# Reading the interface of a minibinder against a staphylococcal DUF2977 protein

The target is a DUF2977 domain-containing protein from Staphylococcus. Its binding site is formed mainly by beta strands and the loops beside them.

Target sequence: MDAKTVYLSNGKPFLVMKNNENEFIYPDAKYTEIEPPKDLYFTEEYPLNFNFETNEWHGLSELEYFDLKAREEQPQTPNETDVKVSKLQLQLSMASIANSKLASELQVNKEKTDKLEQNIAALLLKMTELEKVAKVNE

The starting binder, 67 residues long: SYPERLLARLERASSVQEALRAFVEFVREWYDEAARRDGSAGDHYAMYRELVRVFFDFLEEFIRRNN

Co-folded model of the target and the binder:
Amino acid sequence: MDAKTVYLSNGKPFLVMKNNENEFIYPDAKYTEIEPPKDLYFTEEYPLNFNFETNEWHGLSELEYFDLKAREEQPQTPNETDVKVSKLQLQLSMASIANSKLASELQVNKEKTDKLEQNIAALLLKMTELEKVAKVNE
Amino acid sequence: SYPERLLARLERASSVQEALRAFVEFVREWYDEAARRDGSAGDHYAMYRELVRVFFDFLEEFIRRNN
Repeated sequence: MDAKTVYLSNGKPFLVMKNNENEFIYPDAKYTEIEPPKDLYFTEEYPLNFNFETNEWHGLSELEYFDLKAREEQPQTPNETDVKVSKLQLQLSMASIANSKLASELQVNKEKTDKLEQNIAALLLKMTELEKVAKVNE
Repeated sequence: SYPERLLARLERASSVQEALRAFVEFVREWYDEAARRDGSAGDHYAMYRELVRVFFDFLEEFIRRNN
């Protein structure tokens, strides 16, 4: 049984075989008998394509394909180093928040201490005045 | 696997015409699934050639049994 494969411009293969009348039945769309080169790559966004004017297949090179895959992994699946950096950044942020909280608490305590010192100074001044009054009576 | 799935579908056929229709439909389904995947043309068309081999091996046995 005689058979061969033809390809549409998007790479879709069709098996063409002779019918009972010894004739090949080809697809209605434009086709090529040239198989896409093994060294081409494709994605859904960048499919294989055949140019009927030049009789050449176009697709991604190996470098282009793996560059695309590397960019996809960066935004979706961080590597081990990126995970470590993210954890350290989180720890630094938490330490910064804790330091700010401690600084605020120290300021509140300083204000309380200042107020107590003012109250003590006022009390000492009052005692000095009372000492003067008692001395005179005596 | 795809070759095993193809063979299972071909074994339902009761005529050469039904087997051919099953093959054409299976290749369409395989290709549509593969269009949602990334890969090399080499790996992609190696699978197609395996499917074609399974189909013709089946046809040879089918015709032999029904002669």

Helices 2 and 3 of the binder face the site, including the target strand that runs from Gly11 to Met17. The loop joining them meets the target loop around Phe42.

All structures and effects on binding described here are computed by a structure prediction model, and none is measured in the laboratory. Each mutant is made from the best design so far, called the parent, and compared with it.

## The faces of helices 2 and 3

Carrying A35E/H44A, the modelled complex appears far less stable than the parent. In the parent, binder His44 of helix 3 rests against target Phe42, while Ala35 of helix 2 has no consistent partner. The mutant cannot be placed reliably on the target, so its contacts cannot tell us which change is responsible. The starting design remains the parent.

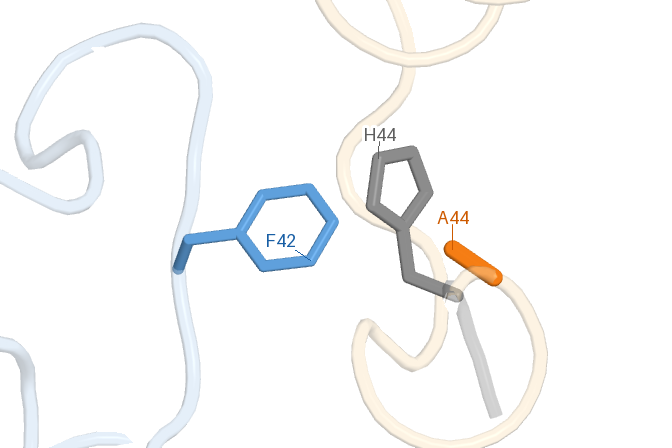
H44A beside target Phe42, overlaid on the parent's pose, with the old side chain gray, the new one orange and the target's residues blue. The close-ups each come from a single predicted structure, whose polar contacts are dashed; some don't hold up in repeat predictions, and the text doesn't count them.

According to the prediction, the L20P/F55V mutant binds far worse than the parent, and it is dropped. Binder Leu20 originally grazes target Met17, and binder Phe55 covers target Leu15. No dependable pose emerges. Proline, which lacks a backbone NH, may disrupt helix 2, and valine may be too short to replace the ring.

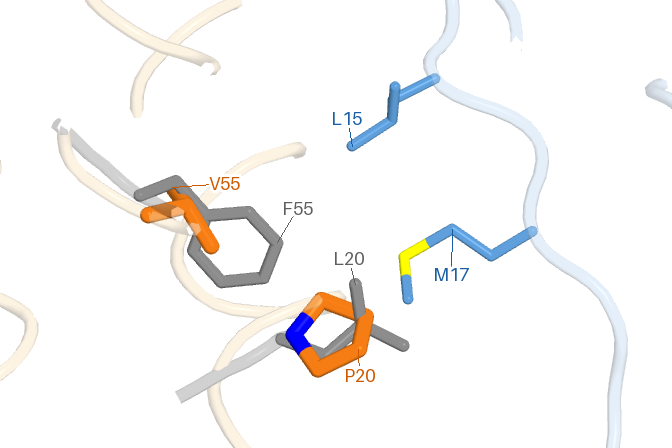
L20P/F55V on the parent's pose, with target Leu15 and Met17.

In simulations of the complex, V52L/F56V is predicted to bind less favorably than the parent, which is retained. On helix 3, the new Leu52 reaches target Leu15, but Val56 gives up the contacts Phe56 makes with target Met1, Ala3 and Leu15. Binder Phe55 and Leu59 also lose their partners, suggesting that this whole hydrophobic patch loosens.

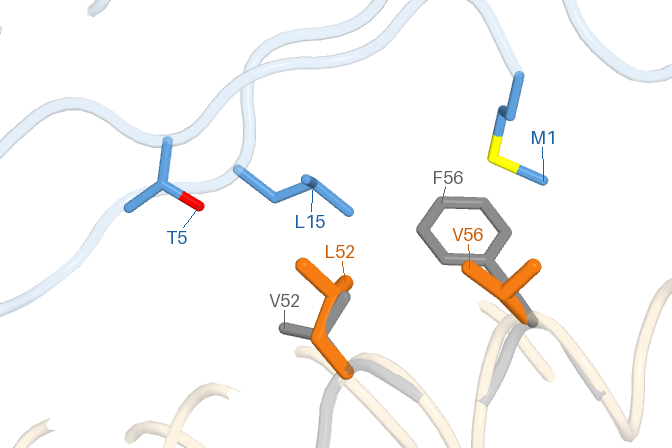
V52L/F56V near target Met1, Thr5 and Leu15, with the parent overlaid on the new pose.

## The connecting loop and the middle of helix 3

With R36H/S40A, the predicted complex looks much less stable than the parent. Before the changes, binder Arg36 just brushes target Glu44, and Ser40 in the connecting loop lies against target Tyr41. The mutant has no trustworthy placement, and these modest contacts do not explain so large a loss. Neither change is kept.

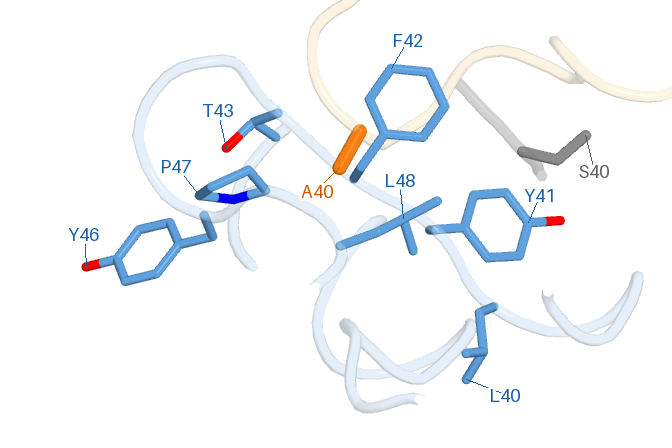
S40A on the parent's pose, near target Leu40, Tyr41, Phe42 and Thr43.

The G39F/Y48V mutant is predicted to bind far worse than the parent and is set aside. In the parent, binder Gly39 shares a backbone hydrogen bond with target Phe42, while binder Tyr48 hydrogen-bonds to target Thr5 and leans on target Pro13. The new arrangement is uncertain. Phenylalanine may strain a loop suited to glycine, and valine offers neither tyrosine's reach nor its hydroxyl.

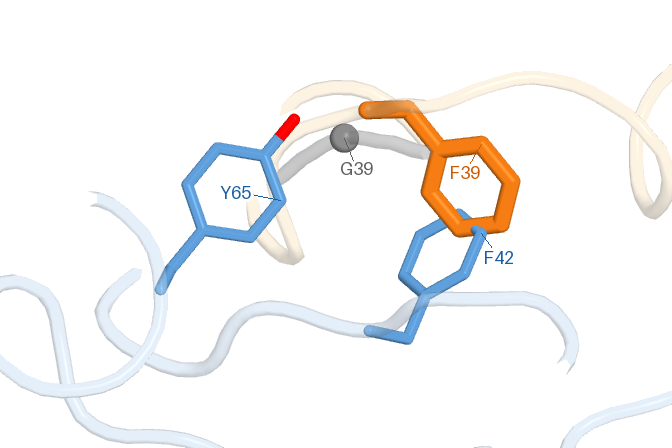
G39F on the parent's pose, with target Phe42 and Tyr65.

From simulations, S40E/Y48H is expected to bind much less favorably than the parent and is also discarded. The changes affect the binder's contacts with target Tyr41, Thr5 and Pro13, and no convincing complex results. Histidine is aromatic but may be too short to reach target Thr5, though the new charge in the loop could equally be at fault.

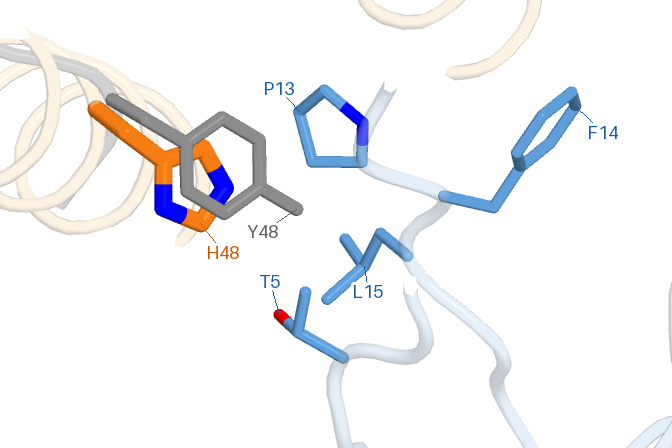
Y48H on the parent's pose, with target Thr5, Pro13, Phe14 and Leu15.

Carrying Y48R/L59Y, the computed complex appears less stable than the parent, so the parent stays. The binder shifts, and its Arg48 trades target Thr5 and Pro13 for a hydrogen bond to target Tyr7 and salt bridges with target Glu35 and Glu117. Binder Tyr59 loses the leucine's contact with target Met1, and binder Phe23 leaves target Leu15. The added polar contacts apparently fail to repay the lost packing.

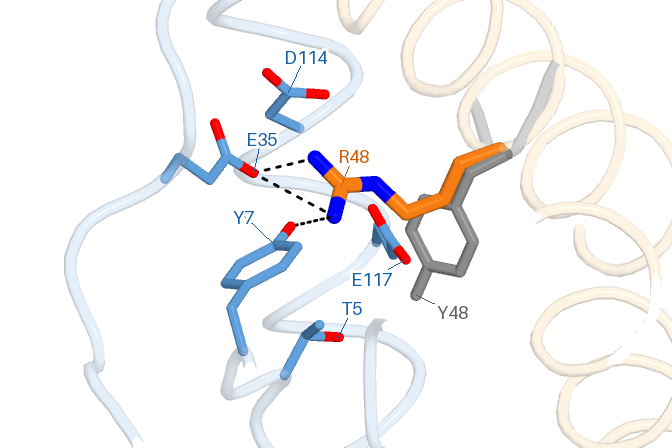
Y48R near target Thr5, Tyr7, Glu35 and Glu117, with the parent overlaid on the new pose.

## Along the target strand

According to the prediction, L20I/F55Y binds worse than the parent and is not kept. Binder Ile20 loses the light touch on target Met17, while binder Tyr55 still meets target Leu15. The contacts explain little here. A hydroxyl may be unwelcome in this hydrophobic patch, or beta-branched isoleucine may suit the helix less well.

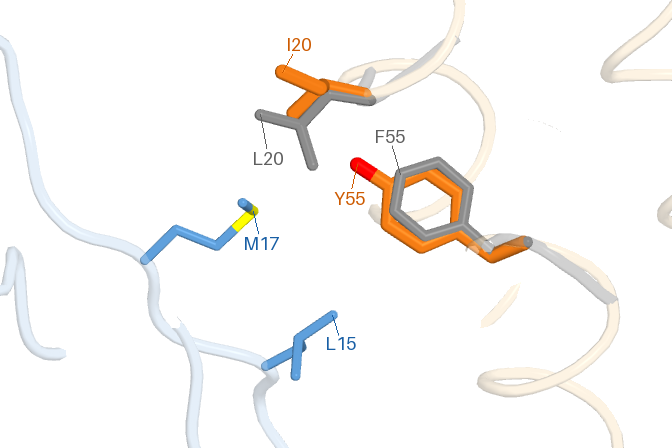
L20I/F55Y beside target Leu15 and Met17, with the parent overlaid on the new pose.

In simulations, Y31Q/Y45S is predicted to bind far less favorably than the parent and is rejected. Binder Tyr31 normally lies along target Gly11 to Pro13 and hydrogen-bonds to the backbone of target Asn10 and Lys12. Binder Tyr45 nestles among target Tyr7, Gly11, Glu35, Pro36 and Leu48. The mutant's position is unresolved, perhaps because removing both rings costs too much buried surface.

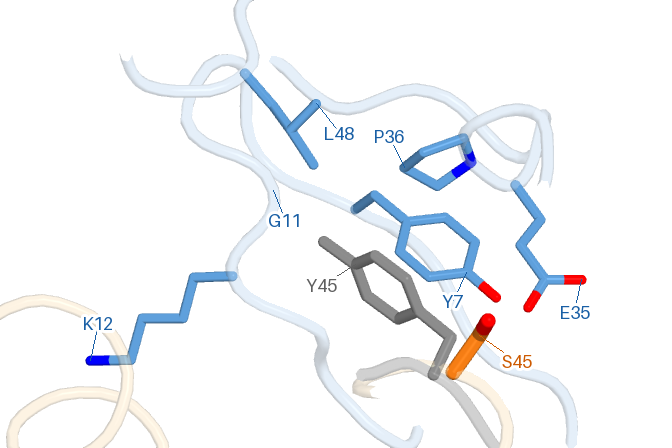
Y45S on the parent's pose, among target Tyr7, Gly11, Glu35, Pro36 and Leu48.

With Y31Q/G39I, the modelled complex appears less stable than the parent, which again stands. Binder Gln31 touches only target Lys12 and makes none of the tyrosine's hydrogen bonds. Binder Ile39 contacts target Phe42 but loses the backbone bond to it. Both changes sacrifice bonds to the target's main chain, a plausible source of the decline.

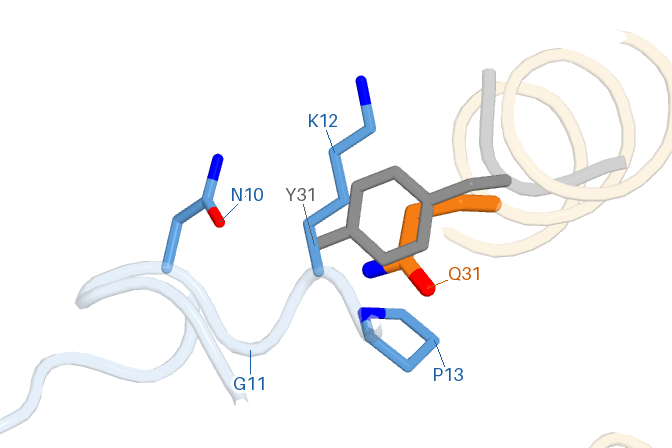
Y31Q beside target Asn10, Gly11, Lys12 and Pro13.

The R28L/L59P mutant is predicted to bind much worse than the parent and goes no further. Replacing binder Arg28 removes a positive charge near target Lys12, which should ease repulsion. However, proline replaces the leucine that meets target Met1 and may break helix 3. With no credible pose to inspect, this remains an inference.

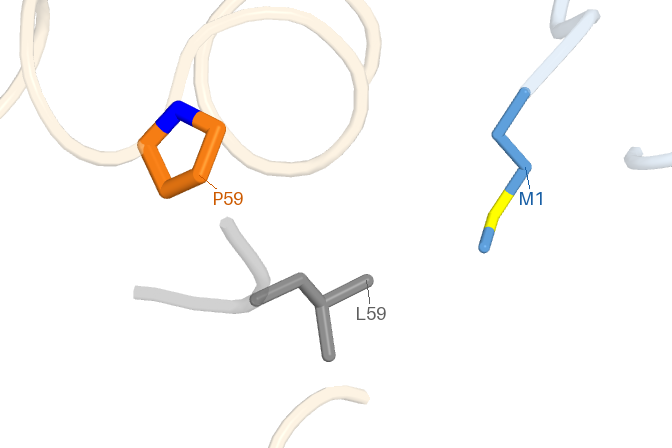
L59P on the parent's pose, beside target Met1.

From simulations, L20F/V24N is expected to bind more favorably than the parent and becomes the new parent. Binder Phe20 spreads across target Leu15, Val16 and Met17. Where binder Val24 has no lasting contact, Asn24 meets target Phe14 and hydrogen-bonds to the backbone of target Leu15, a natural role for an amide beside a strand. Further along helix 2, Val27 reaches target Pro13 and Asp32 pairs with target Lys12. Together, the changes seem to seat this helix more fully.

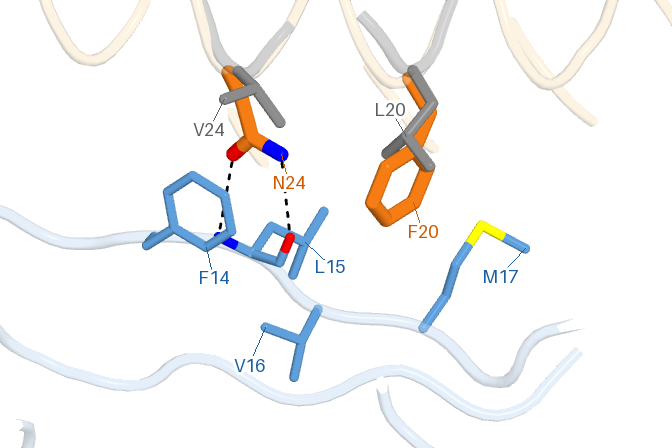
L20F/V24N along target Phe14 to Met17, with the previous parent overlaid on the new pose.

Carrying V27W/Y48I, the predicted complex appears far less stable than the parent, and both changes are dropped. Both new side chains still touch target Pro13, and binder Trp27 even bonds to its backbone. Yet binder Ile48 loses target Thr5, and binder Asn24 and Tyr31 lose their bonds to target Leu15 and Asn10, respectively. The bulky indole may wedge helix 2 away, and the missing hydroxyl may add to the cost.

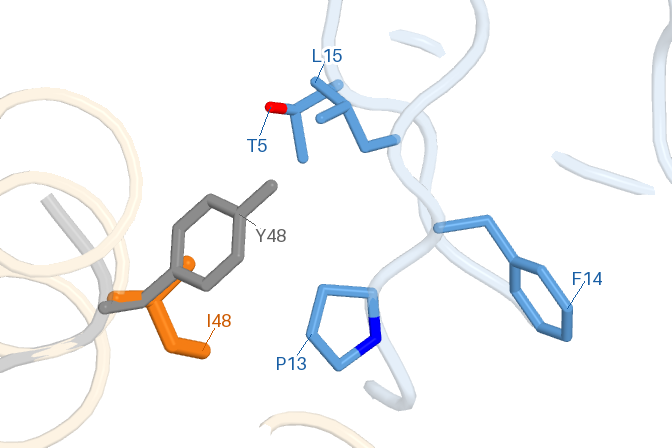
Y48I with target Thr5, Pro13, Phe14 and Leu15.

## Around target Phe42 and Lys12

According to the prediction, A34G/Y45E binds about as well as the parent, which is kept. Binder Gly34 gives up a faint contact with target Phe42. Binder Glu45 loses the tyrosine's packing and its bond to target Gly11, and sits near the like-charged target Glu35. A new hydrogen bond to target Tyr7 may compensate, but the contacts do not fully explain the tolerance.

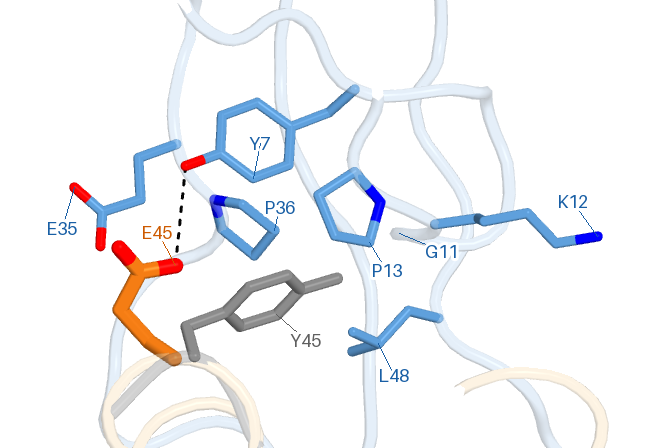
Y45E among target Tyr7, Gly11, Pro13, Glu35 and Pro36.

In simulations, R28A/H44A is predicted to bind more favorably than the parent and takes its place. Binder Ala28 still touches target Lys12, and binder Ala44 still touches target Phe42. No contact is gained, so the benefit may come from removing a positive charge beside the lysine or from easing crowding. The acceptance of H44A here casts suspicion on A35E in the earlier pairing, although the parents differ.

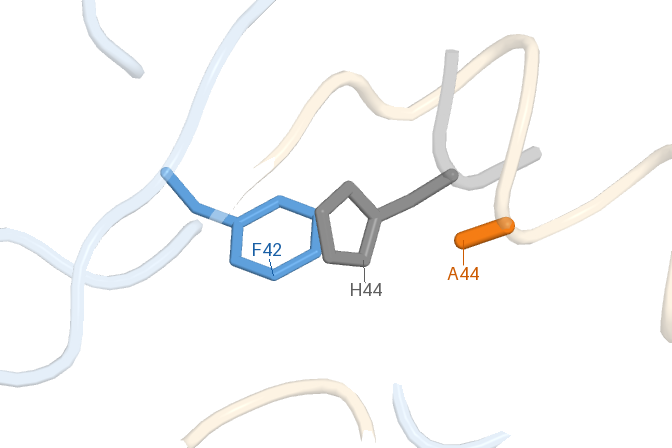
H44A beside target Phe42.

With F20L/D38Y, the modelled complex appears more stable than the parent, and both changes are carried forward. The restored binder Leu20 holds target Leu15 and Met17, so a ring seems unnecessary there. Binder Tyr38 has no regular partner, giving up the aspartate's contacts with target Thr43, Tyr65 and Lys69. Meanwhile, binder Tyr31, Ala34 and Ala35 close around target Phe42, suggesting an indirect gain as helix 2 settles.

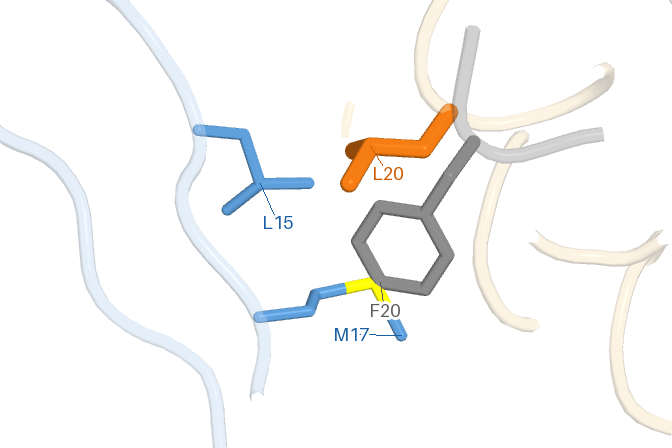
F20L with target Leu15 and Met17.

The A28E/F56L mutant is predicted to bind much like the parent and is not adopted. Binder Glu28 forms a salt bridge with target Lys12 while binder Asp32 loses its own, probably an even exchange. Binder Leu56 only skims target Met1 and Ala3, where Phe56 covers target Ala3, Leu15 and Met17. That thinner packing shows no clear cost in this pairing.

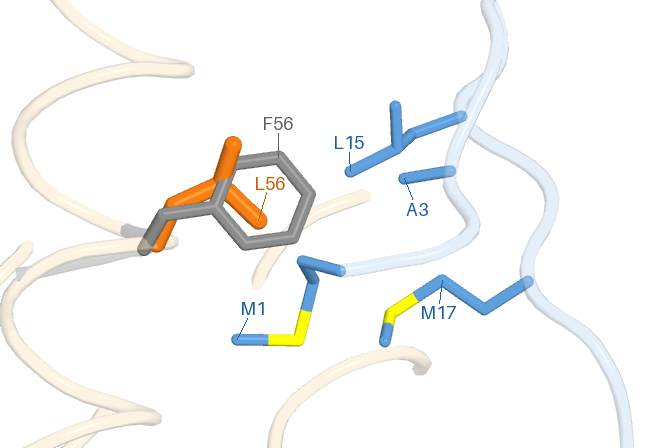
F56L with target Met1, Ala3, Leu15 and Met17.

From simulations, D32W/A41W is expected to bind about as favorably as the parent, which stays. Binder Trp32 exchanges the salt bridge for packing against target Asn10, Lys12, Glu44 and Pro47. Binder Trp41 keeps its backbone bond to target Leu40 and reaches many more target residues, including Tyr7, Pro36 and Leu48. Binder Trp30, Tyr31 and Ala34 each lose contact elsewhere, so the large rings may displace as much as they add.

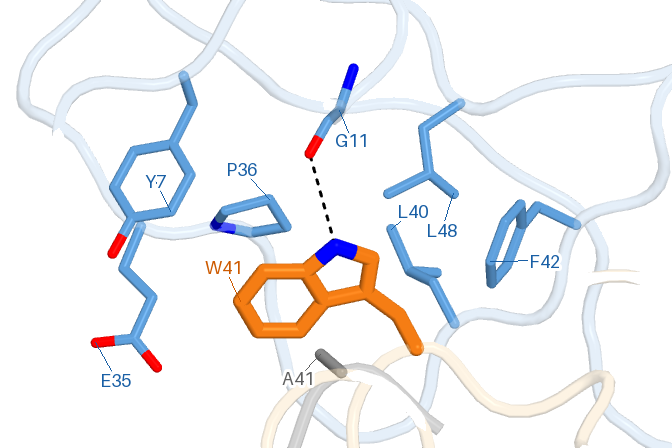
A41W among target Tyr7, Gly11, Glu35, Pro36, Leu40, Phe42 and Leu48.

## The interface as a whole

The best design overall carries V24N/R28A/D38Y/H44A and is predicted to bind far better than the start, with a confidently modelled interface.

Final sequence: SYPERLLARLERASSVQEALRAFNEFVAEWYDEAARRYGSAGDAYAMYRELVRVFFDFLEEFIRRNN

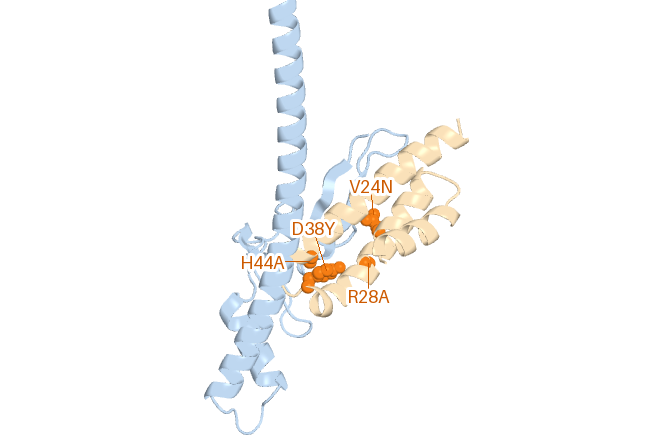
The final complex, with the target pale blue, the binder pale orange and the side chains that differ from the start shown as orange spheres.

Because every mutant pairs two changes, preferences at single positions are inferences. Along the target strand, the predictions favor side chains that both pack and hydrogen-bond: binder Asn24 and Tyr31 to the target backbone, and binder Tyr48 to neighboring target Thr5. Every mutant that replaces either tyrosine is predicted to bind less well.

Over target Met1, Ala3, Leu15 and Met17, they favor hydrophobic cover from binder Leu20, Phe23, Phe55, Phe56 and Leu59. Around target Phe42, they favor small residues such as binder Ala35 and Ala44, with binder Gly39, Ala41 and Gly42 bonding backbone to backbone with the target loop and binder Ser40 against target Tyr41. Near target Lys12, neutral or acidic side chains appear suitable.

The predictions argue against proline within the helices, bulk at binder positions 27 and 39, and valine in place of binder Phe55 or Phe56. They show no reward for new contacts that come at the expense of those along the target strand.